Reading a minibinder's interface edit by edit

A tryptophan, with its broad double ring, sits in a helix of our target, the molybdopterin synthase catalytic subunit from Roseimaritima. Around it lie strands, loops and other helices. What should a 69-residue minibinder offer such a surface? Every structure and change in binding here comes from computation, with nothing measured.

Target sequence: MPTPDAPQPPVPTPQISVRLVDQPISLDELWGQIADEDCGAQLVFVGRTRRHTQSDETVAVTTELSYEAFRPMAVKELEKLLAEAAEKWPLRHLLGVHRLGDVPVGQASVAIALASPHRDACMQAMPWIMDQLKTRVPVWKQERFEDGSSEWIHP

Starting binder: DKEYLFKAESELGKPVRIKRIGENTHLAALYSERESFYLYAMFNEDEDDVEEIIEEFEEAAKAFEEALK

Here is the predicted structure of the unmutated complex.
């Protein structure tokens, strides 16, 4: 840490962690992992598999999404994305978790957890992170329907 | 600790729910049915009132809706 003549920054080096998991995402673990007594704000976004409705002809009922990734690249791209967020906002903790494999409707497929001294950073960074994640992180999904059909979903 | 449920109309059709979980700590949650997400936040800020937290949460949810399109 610079000391004598430098301004004293209020935010230590951010902690960034990314995981790809094959099991359900645990919110309790995410909250615990970003807990910090120097942070007055924690924000967790949880994206979950939704029921998809086709508008024109037939209503197809989604039963699950199946997620695939080239794991080392997906981890690296998400880590890079979170590092960029940490350069833009004074975030202290940034945690990304994406579930791979079959994720039933109603279960979480992705979670982003942030902690910062004040809530402005978390509240501003999260939409940016999710927008960037949608286009930059190479995780692909296949939508599966009640009738047994499936469809690949593009970013 | 007492539980408080504060309701405000959300442009997303769901109320923001705020629960006090400590003396200066609040848990806020919003569920967006159209975009299938939850936001969970914990704030330990006794300087802001609940209405400001709700407004910020709703603005963030609007930004999430736009970003997830």
């Amino acid at each position: 840490m610079p000391t004598p003549d430098a301004p004293q920054p209020p935010v230590p080096t951010p902690q960034i962690s990314v995981r790809l998991v094959d099991q359900p995402i645990s919110l309790d673990e995410l909250w615990g992992q970003i807990a910090d007594e120097d942070c007055g704000a924690q924000l967790v976004f949880v994206g979950r598999t939704r029921r998809h409705t086709q508008s024109d002809e037939t209503v197809a009922v989604t039963t699950e999404l199946s997620y695939e990734a080239f794991r080392p690249m997906a981890v690296k791209e998400l880590e890079k994305l979170l590092a960029e967020a940490a350069e833009k906002w004074p975030l202290r903790h940034l945690l990304g978790v994406h579930r791979l494999g079959d994720v039933p409707v109603g279960q979480a497929s992705v979670a982003i957890a942030l902690a910062s001294p004040h809530r402005d950073a978390c509240m501003q960074a999260m939409p940016w992170i999710m927008d960037q994640l949608k286009t930059r992180v190479p995780v692909w999904k296949q939508e599966r329907f009640e009738d047994g059909s499936s469809e690949w979903i593009h970013p | 600790d007492k539980e408080y449920l504060f309701k405000a109309e959300s442009e997303l059709g769901k109320p923001v729910r705020i629960k006090r979980i400590g003396e200066n700590t609040h848990l806020a949650a919003l569920y967006s049915e159209r975009e299938s997400f939850y936001l969970y936040a914990m704030f330990n800020e006794d300087e802001d009132d609940v209405e400001e937290i709700i407004e910020e949460f709703e603005e963030a949810a609007k930004a999430f809706e736009e970003a997830l399109k």

All edits are to the binder, and each mutant is made from the running best and compared with it. We begin with the starting design, which the modelling cannot place on the target with confidence, so its contacts are unknown.

If we introduce F43V, shrinking an aromatic side chain in the binder's third strand, does predicted binding go down? Result: yes, it drops. The placement stays uncertain, so no contact explains why.

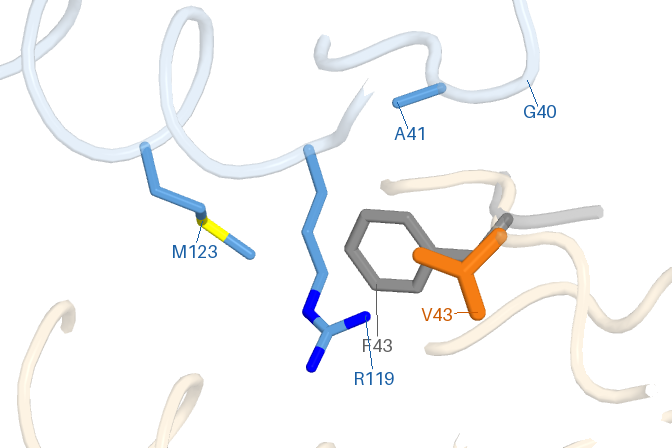
F43V near target G40, A41, R119 and M123, with the old side chain gray, the new one orange and target residues blue. Dashes in these pictures mark polar contacts in a single prediction; the description keeps to bonds found in a majority of the models.

Could R34W, which trades a loop's positive charge for a large ring, cost the binder some grip? Result: yes, the predicted grip loosens, again without a trustworthy pose.

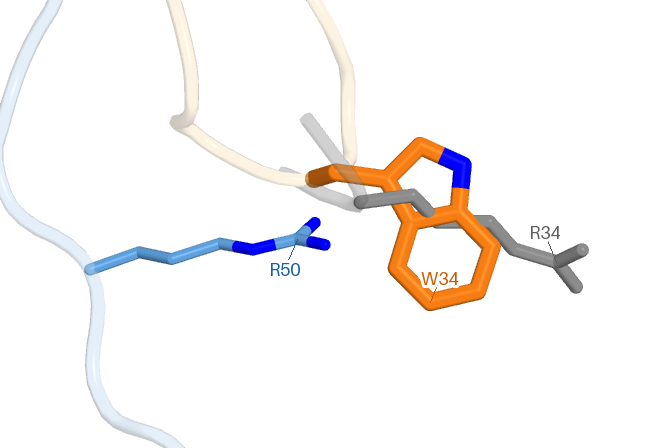
R34W near target R50.

Does E56Y, replacing an acid in the binder's helix with an aromatic, gain or lose affinity? Result: it loses predicted affinity, and its position on the target remains unresolved.

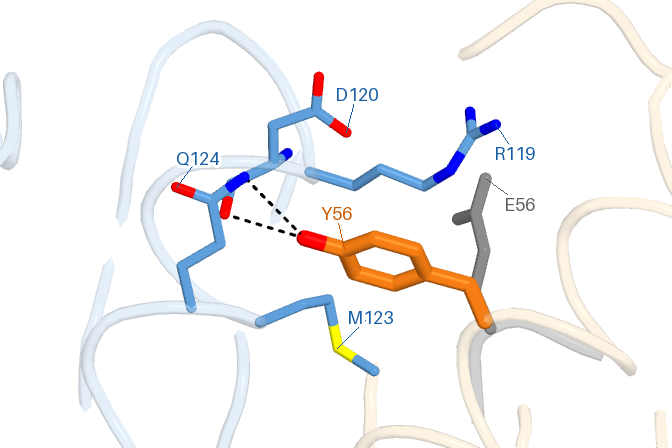
E56Y with target R119, D120, M123 and Q124.

Following F43D and D48E, which put an acid in the strand and lengthen one in a loop, how does the binder compare? Result: it is predicted to bind worse than the running best. With no reliable pose, we cannot divide the blame.

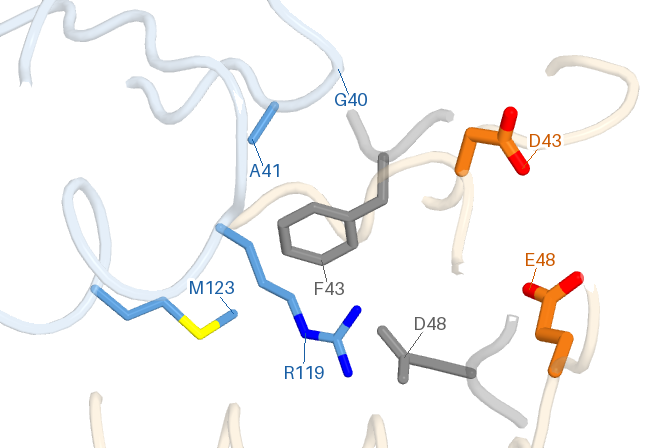
F43D and D48E near target G40, A41, R119 and M123.

Would you rate Y40E, an aromatic-to-acid swap in the third strand, as positive, negative or null for affinity? Result: null, most likely, in the prediction. As neither design has a settled pose, this says little about the tyrosine. The starting design stays.

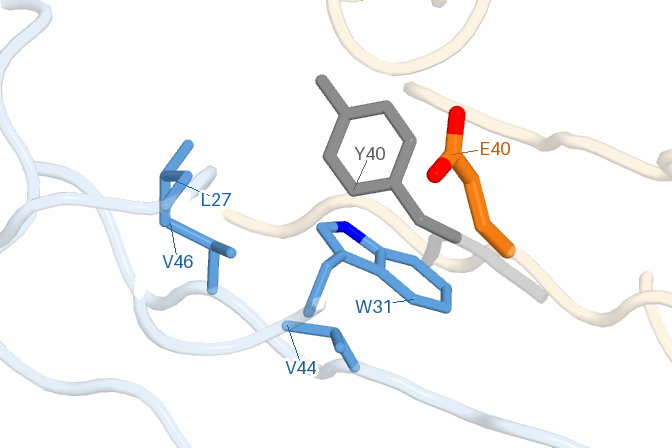
Y40E with target L27, W31, V44 and V46.

What verdict would you give R34W together with S36G, which strips a side chain from the same loop? Result: unfavourable; predicted binding goes down, as with R34W alone, and there is still no dependable pose.

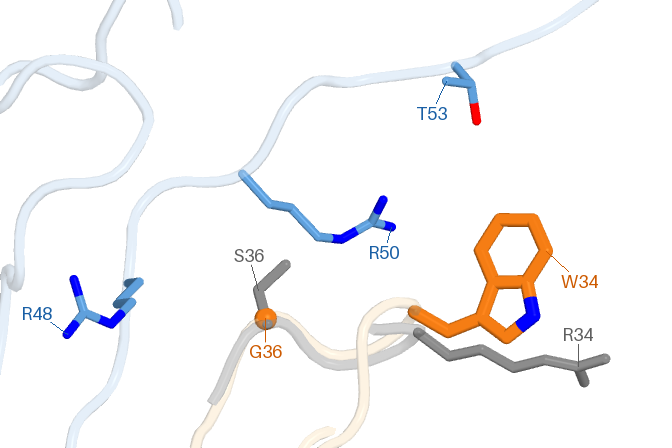
S36G and R34W near target R48, R50 and T53.

If we introduce Y38E and M42R, placing opposite charges along the third strand, does predicted binding go down? Result: no, it goes up, and a confident pose appears. Binder E38 hydrogen-bonds backbone to backbone with target V46 and forms a salt bridge with target R48. Binder R42 lies against target W31, the helix tryptophan, and target Q42, whose backbone it also pairs with. The binder's strand thus runs alongside a target strand, and the new side chains plausibly hold it in register, though their shares cannot be separated. Both edits carry forward.

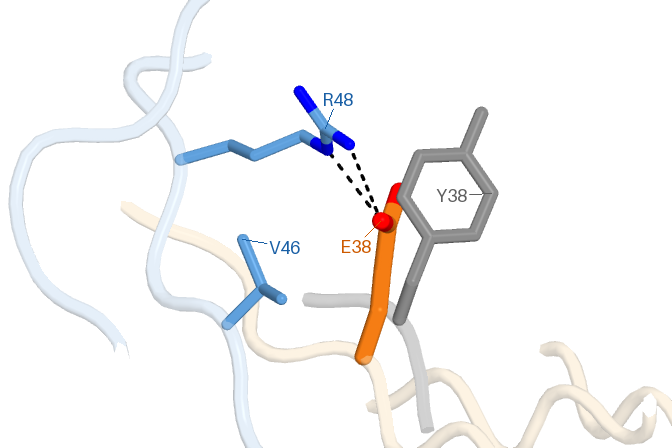
Y38E with target V46 and R48.

Could R42Y with F43H cost the binder some grip? Binder R42 has the contacts just described, while F43 rests on target A41, R119 and M123. Result: yes, the predicted grip loosens. Y42 keeps the arginine's partners, but H43 only grazes target G40 and A41, and binder F64 leaves target M126. A smaller, more polar ring probably fills this spot poorly. That fits the earlier losses with valine and aspartate, although Y42 may contribute.

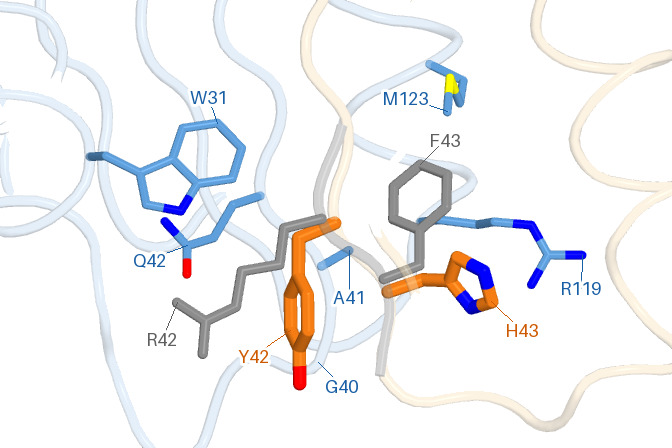
R42Y and F43H with target W31, G40, A41, Q42, R119 and M123.

Does the E35R and S36H mutant gain or lose affinity? Binder E35 touches target L65, hydrogen-bonds to Y67 and makes a salt bridge with K141; binder S36 pairs with the backbone of target R48. Result: neither; predicted affinity is about unchanged, and the running best stays. R35 merely brushes target R48, and binder R34 loses target R50, H52 and E143. Meanwhile H36 keeps the backbone bond and meets target R50, and binder L68 reaches target F45. Either the gains offset the losses or those loop contacts matter little.

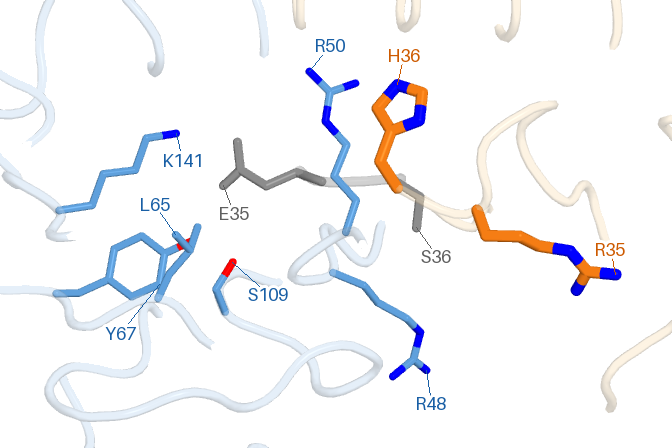
S36H and E35R with target R48, R50, L65, Y67 and K141.

Following Y40N and A41H, how does the binder compare? Binder Y40 lies against target L27, W31 and V46 and pairs with the backbone of V44, while binder A41 lightly touches target W31, Q42 and L43. Result: it is predicted to bind worse, and the pose becomes uncertain. Lost aromatic packing or crowding at position 41 could each disturb the strand pairing.

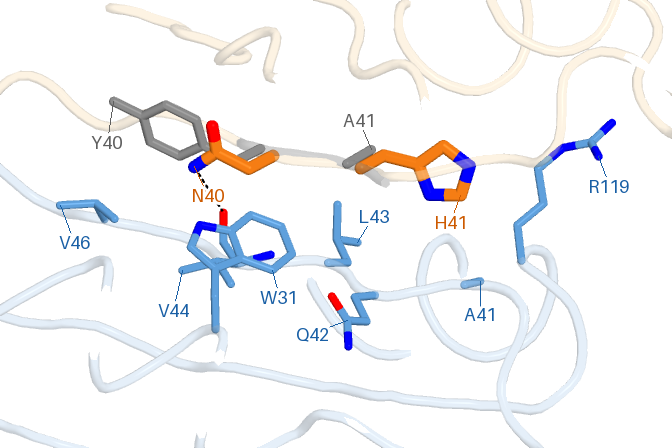
Y40N and A41H with target W31, Q42, L43, V44 and V46.

Is A41E with K69Y positive, negative or null? Binder A41 makes those same light contacts, and terminal K69 has a backbone hydrogen bond to target K134. Result: strongly negative in the prediction, with no credible pose left. A charge pressed toward the greasy target L43 may be costly, but the terminal edit could share responsibility.

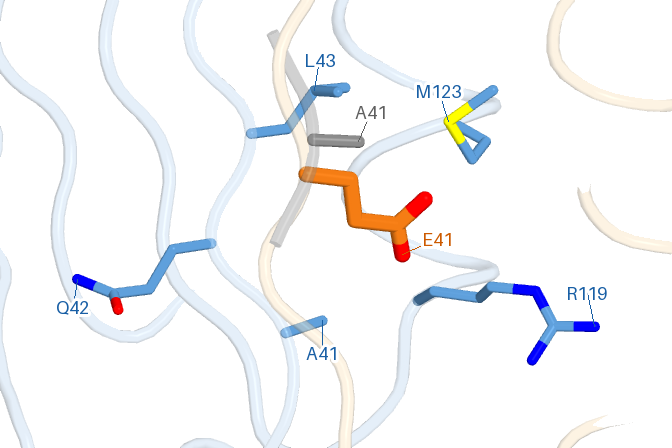
A41E with target A41, Q42, L43, R119 and M123.

What verdict would you give E35G with A60V? Binder E35 still contacts target L65, Y67 and K141, and A60, in the helix, touches target M123. Result: favourable; predicted binding goes up, and both edits carry forward. V60 spans target M123 and P127, while G35 scarcely reaches target R48. Binder R34 again loses its partners, but binder S36, A41 and L68 settle against target R50, L43 and F45, respectively. A similar loop change was neutral with E35R and S36H, so valine's extra hydrophobic bulk is a tempting explanation, though no mutant isolates it.

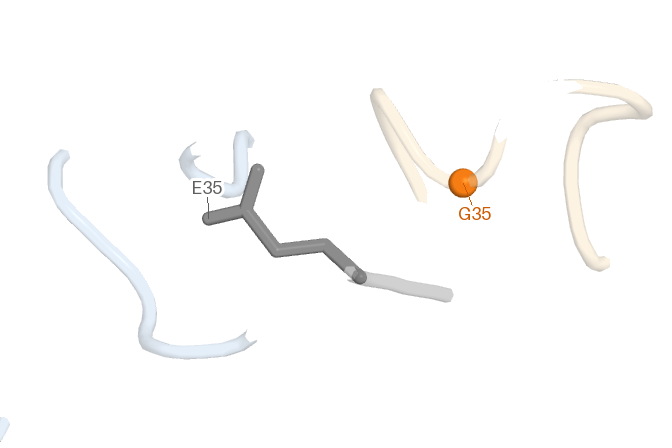
E35G, with the old binder laid onto the new pose and no target residue close enough to draw.

If we introduce E56D, does predicted binding go down? Binder E56 lies along target R119 and forms a salt bridge with it. Result: no, it goes up, and this becomes the running best. D56 keeps the salt bridge and now touches target M123. Elsewhere, binder E3 gains packing and a hydrogen bond with target W31, while binder A63 leaves target P127. The shorter acid may seat the helix more snugly while retaining the charge that E56Y removed.

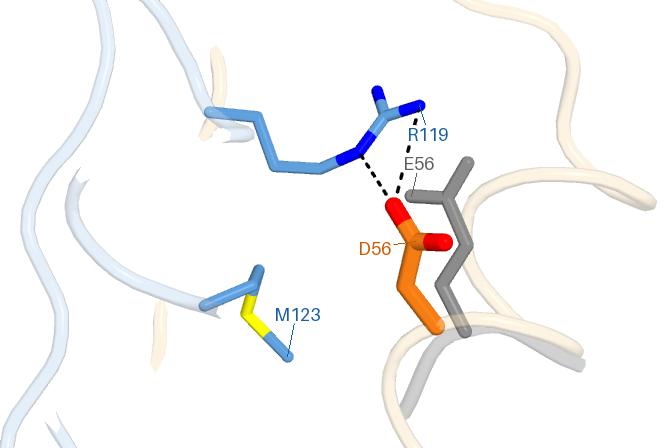
E56D with target R119 and M123.

Could A41F with F64Y cost the binder some grip? Binder A41 touches target L43, and F64 nestles among target F45, M126, P127 and M130. Result: yes, the predicted grip loosens greatly, and the pose shifts. F41 finds no lasting partner, and Y64 retains only target F45 and M130. Binder D56 approaches the like-charged target D120, and binder K2 and E3 let go of target D28 and W31. Bulk at 41, a hydroxyl in a hydrophobic patch, or both may displace the binder.

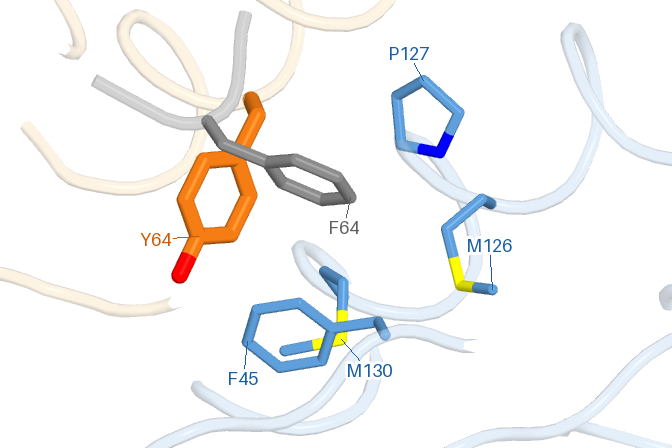
F64Y with target F45, M126, P127 and M130.

Does R42Q gain or lose affinity? Binder R42 lies against target W31 and Q42 and pairs with the latter's backbone. Result: it loses a great deal of predicted affinity. The glutamine keeps the backbone bond and touches W31, but no longer packs against target Q42, and the binder's K2 and E3 contacts disappear. Arginine's reach and its positive charge beside the tryptophan ring may both matter; neutral tyrosine also appeared here in a weaker mutant.

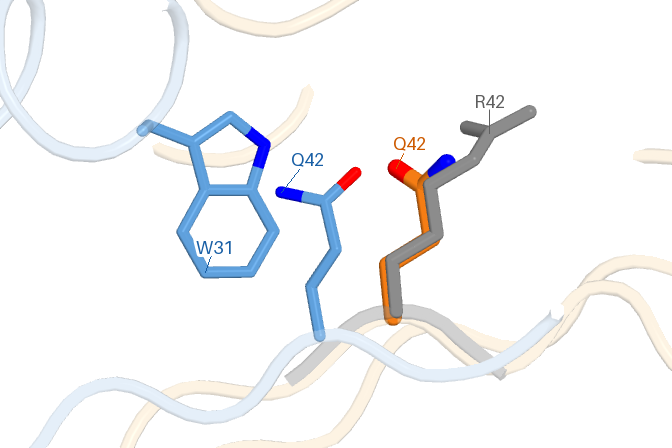
Binder edit R42Q with target W31 and Q42.

Following F64Y and A67M, how does the binder compare? Binder F64 occupies its hydrophobic patch, and A67 makes a backbone hydrogen bond to target K134. Result: it is predicted to bind far worse. M67 keeps that bond and adds target M130 and D131, yet Y64 again loses target M126 and P127. Binder D56 again nears target D120, and binder K2 and E3 detach. The repetition suggests that the hydroxyl fits badly, though F64Y is never tested alone.

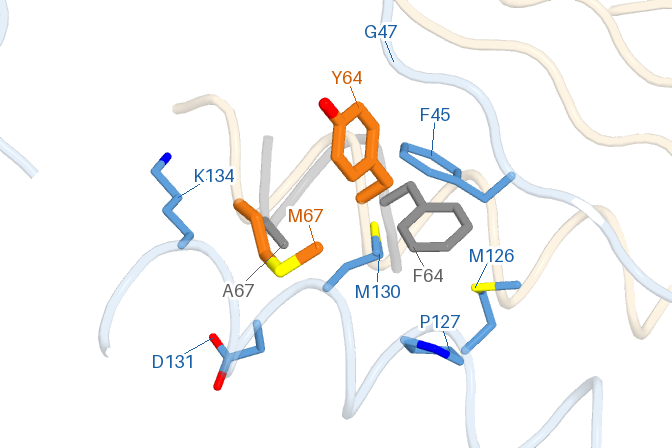
F64Y and A67M with target F45, M126, P127, M130, D131 and K134.

Is I54V positive, negative or null? Binder I54 sits in the helix and has no persistent contact with the target. Result: strongly negative in the prediction. V54 has no such contact either, so direct contacts at this position offer no explanation. Binder K2 and E3 lose their partners once more, perhaps because the missing carbon alters the binder's own packing.

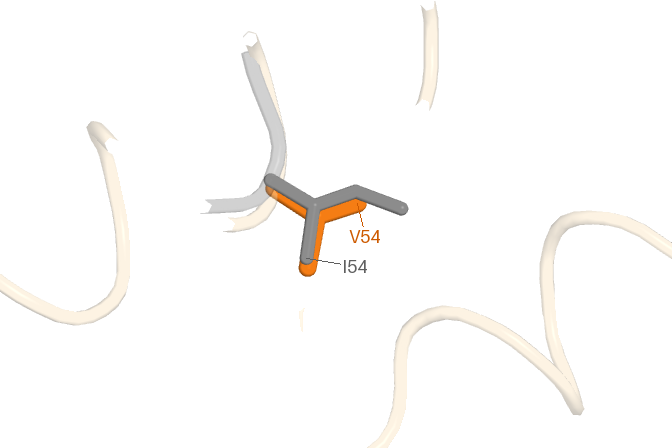
I54V, with no target residue close enough to draw.

The best design overall is the one reached with E56D, carrying E35G, Y38E, M42R, E56D and A60V. It has a confidently modelled interface and is predicted to bind far better than the start.

Final binder: DKEYLFKAESELGKPVRIKRIGENTHLAALYSERGSFELYARFNEDEDDVEEIIEDFEEVAKAFEEALK

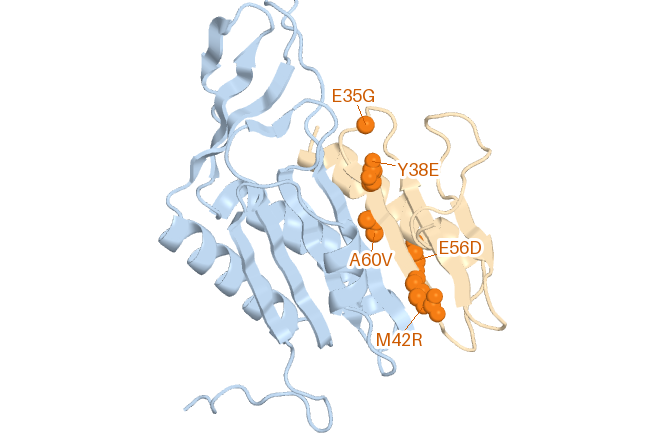
The final complex, with the target pale blue, the binder pale orange and the side chains that differ from the start as orange spheres.

So what does this target want? The predictions favor a binder strand that pairs with the backbone at target G40, Q42, V44, V46 and R48. Along it, they favor an acid at binder 38 facing target R48, arginine at 42 against target W31, phenylalanine at 43, and probably tyrosine at 40 and a small alanine at 41. The binder's N-terminal K2, E3 and Y4 add contacts around target D28 and W31.

From the binder's helix, they favor hydrophobic F57, V60 and F64 covering target L43, F45, M123, M126, P127 and M130. Target R119 is met by the binder acids E45, D48, E52 and D56, with aspartate preferred to glutamate at 56. The predictions argue against glutamine at binder 42, smaller or polar residues at 43 and trimming I54, and, on the evidence of paired edits, against bulk or charge at 41 and a hydroxyl at 64.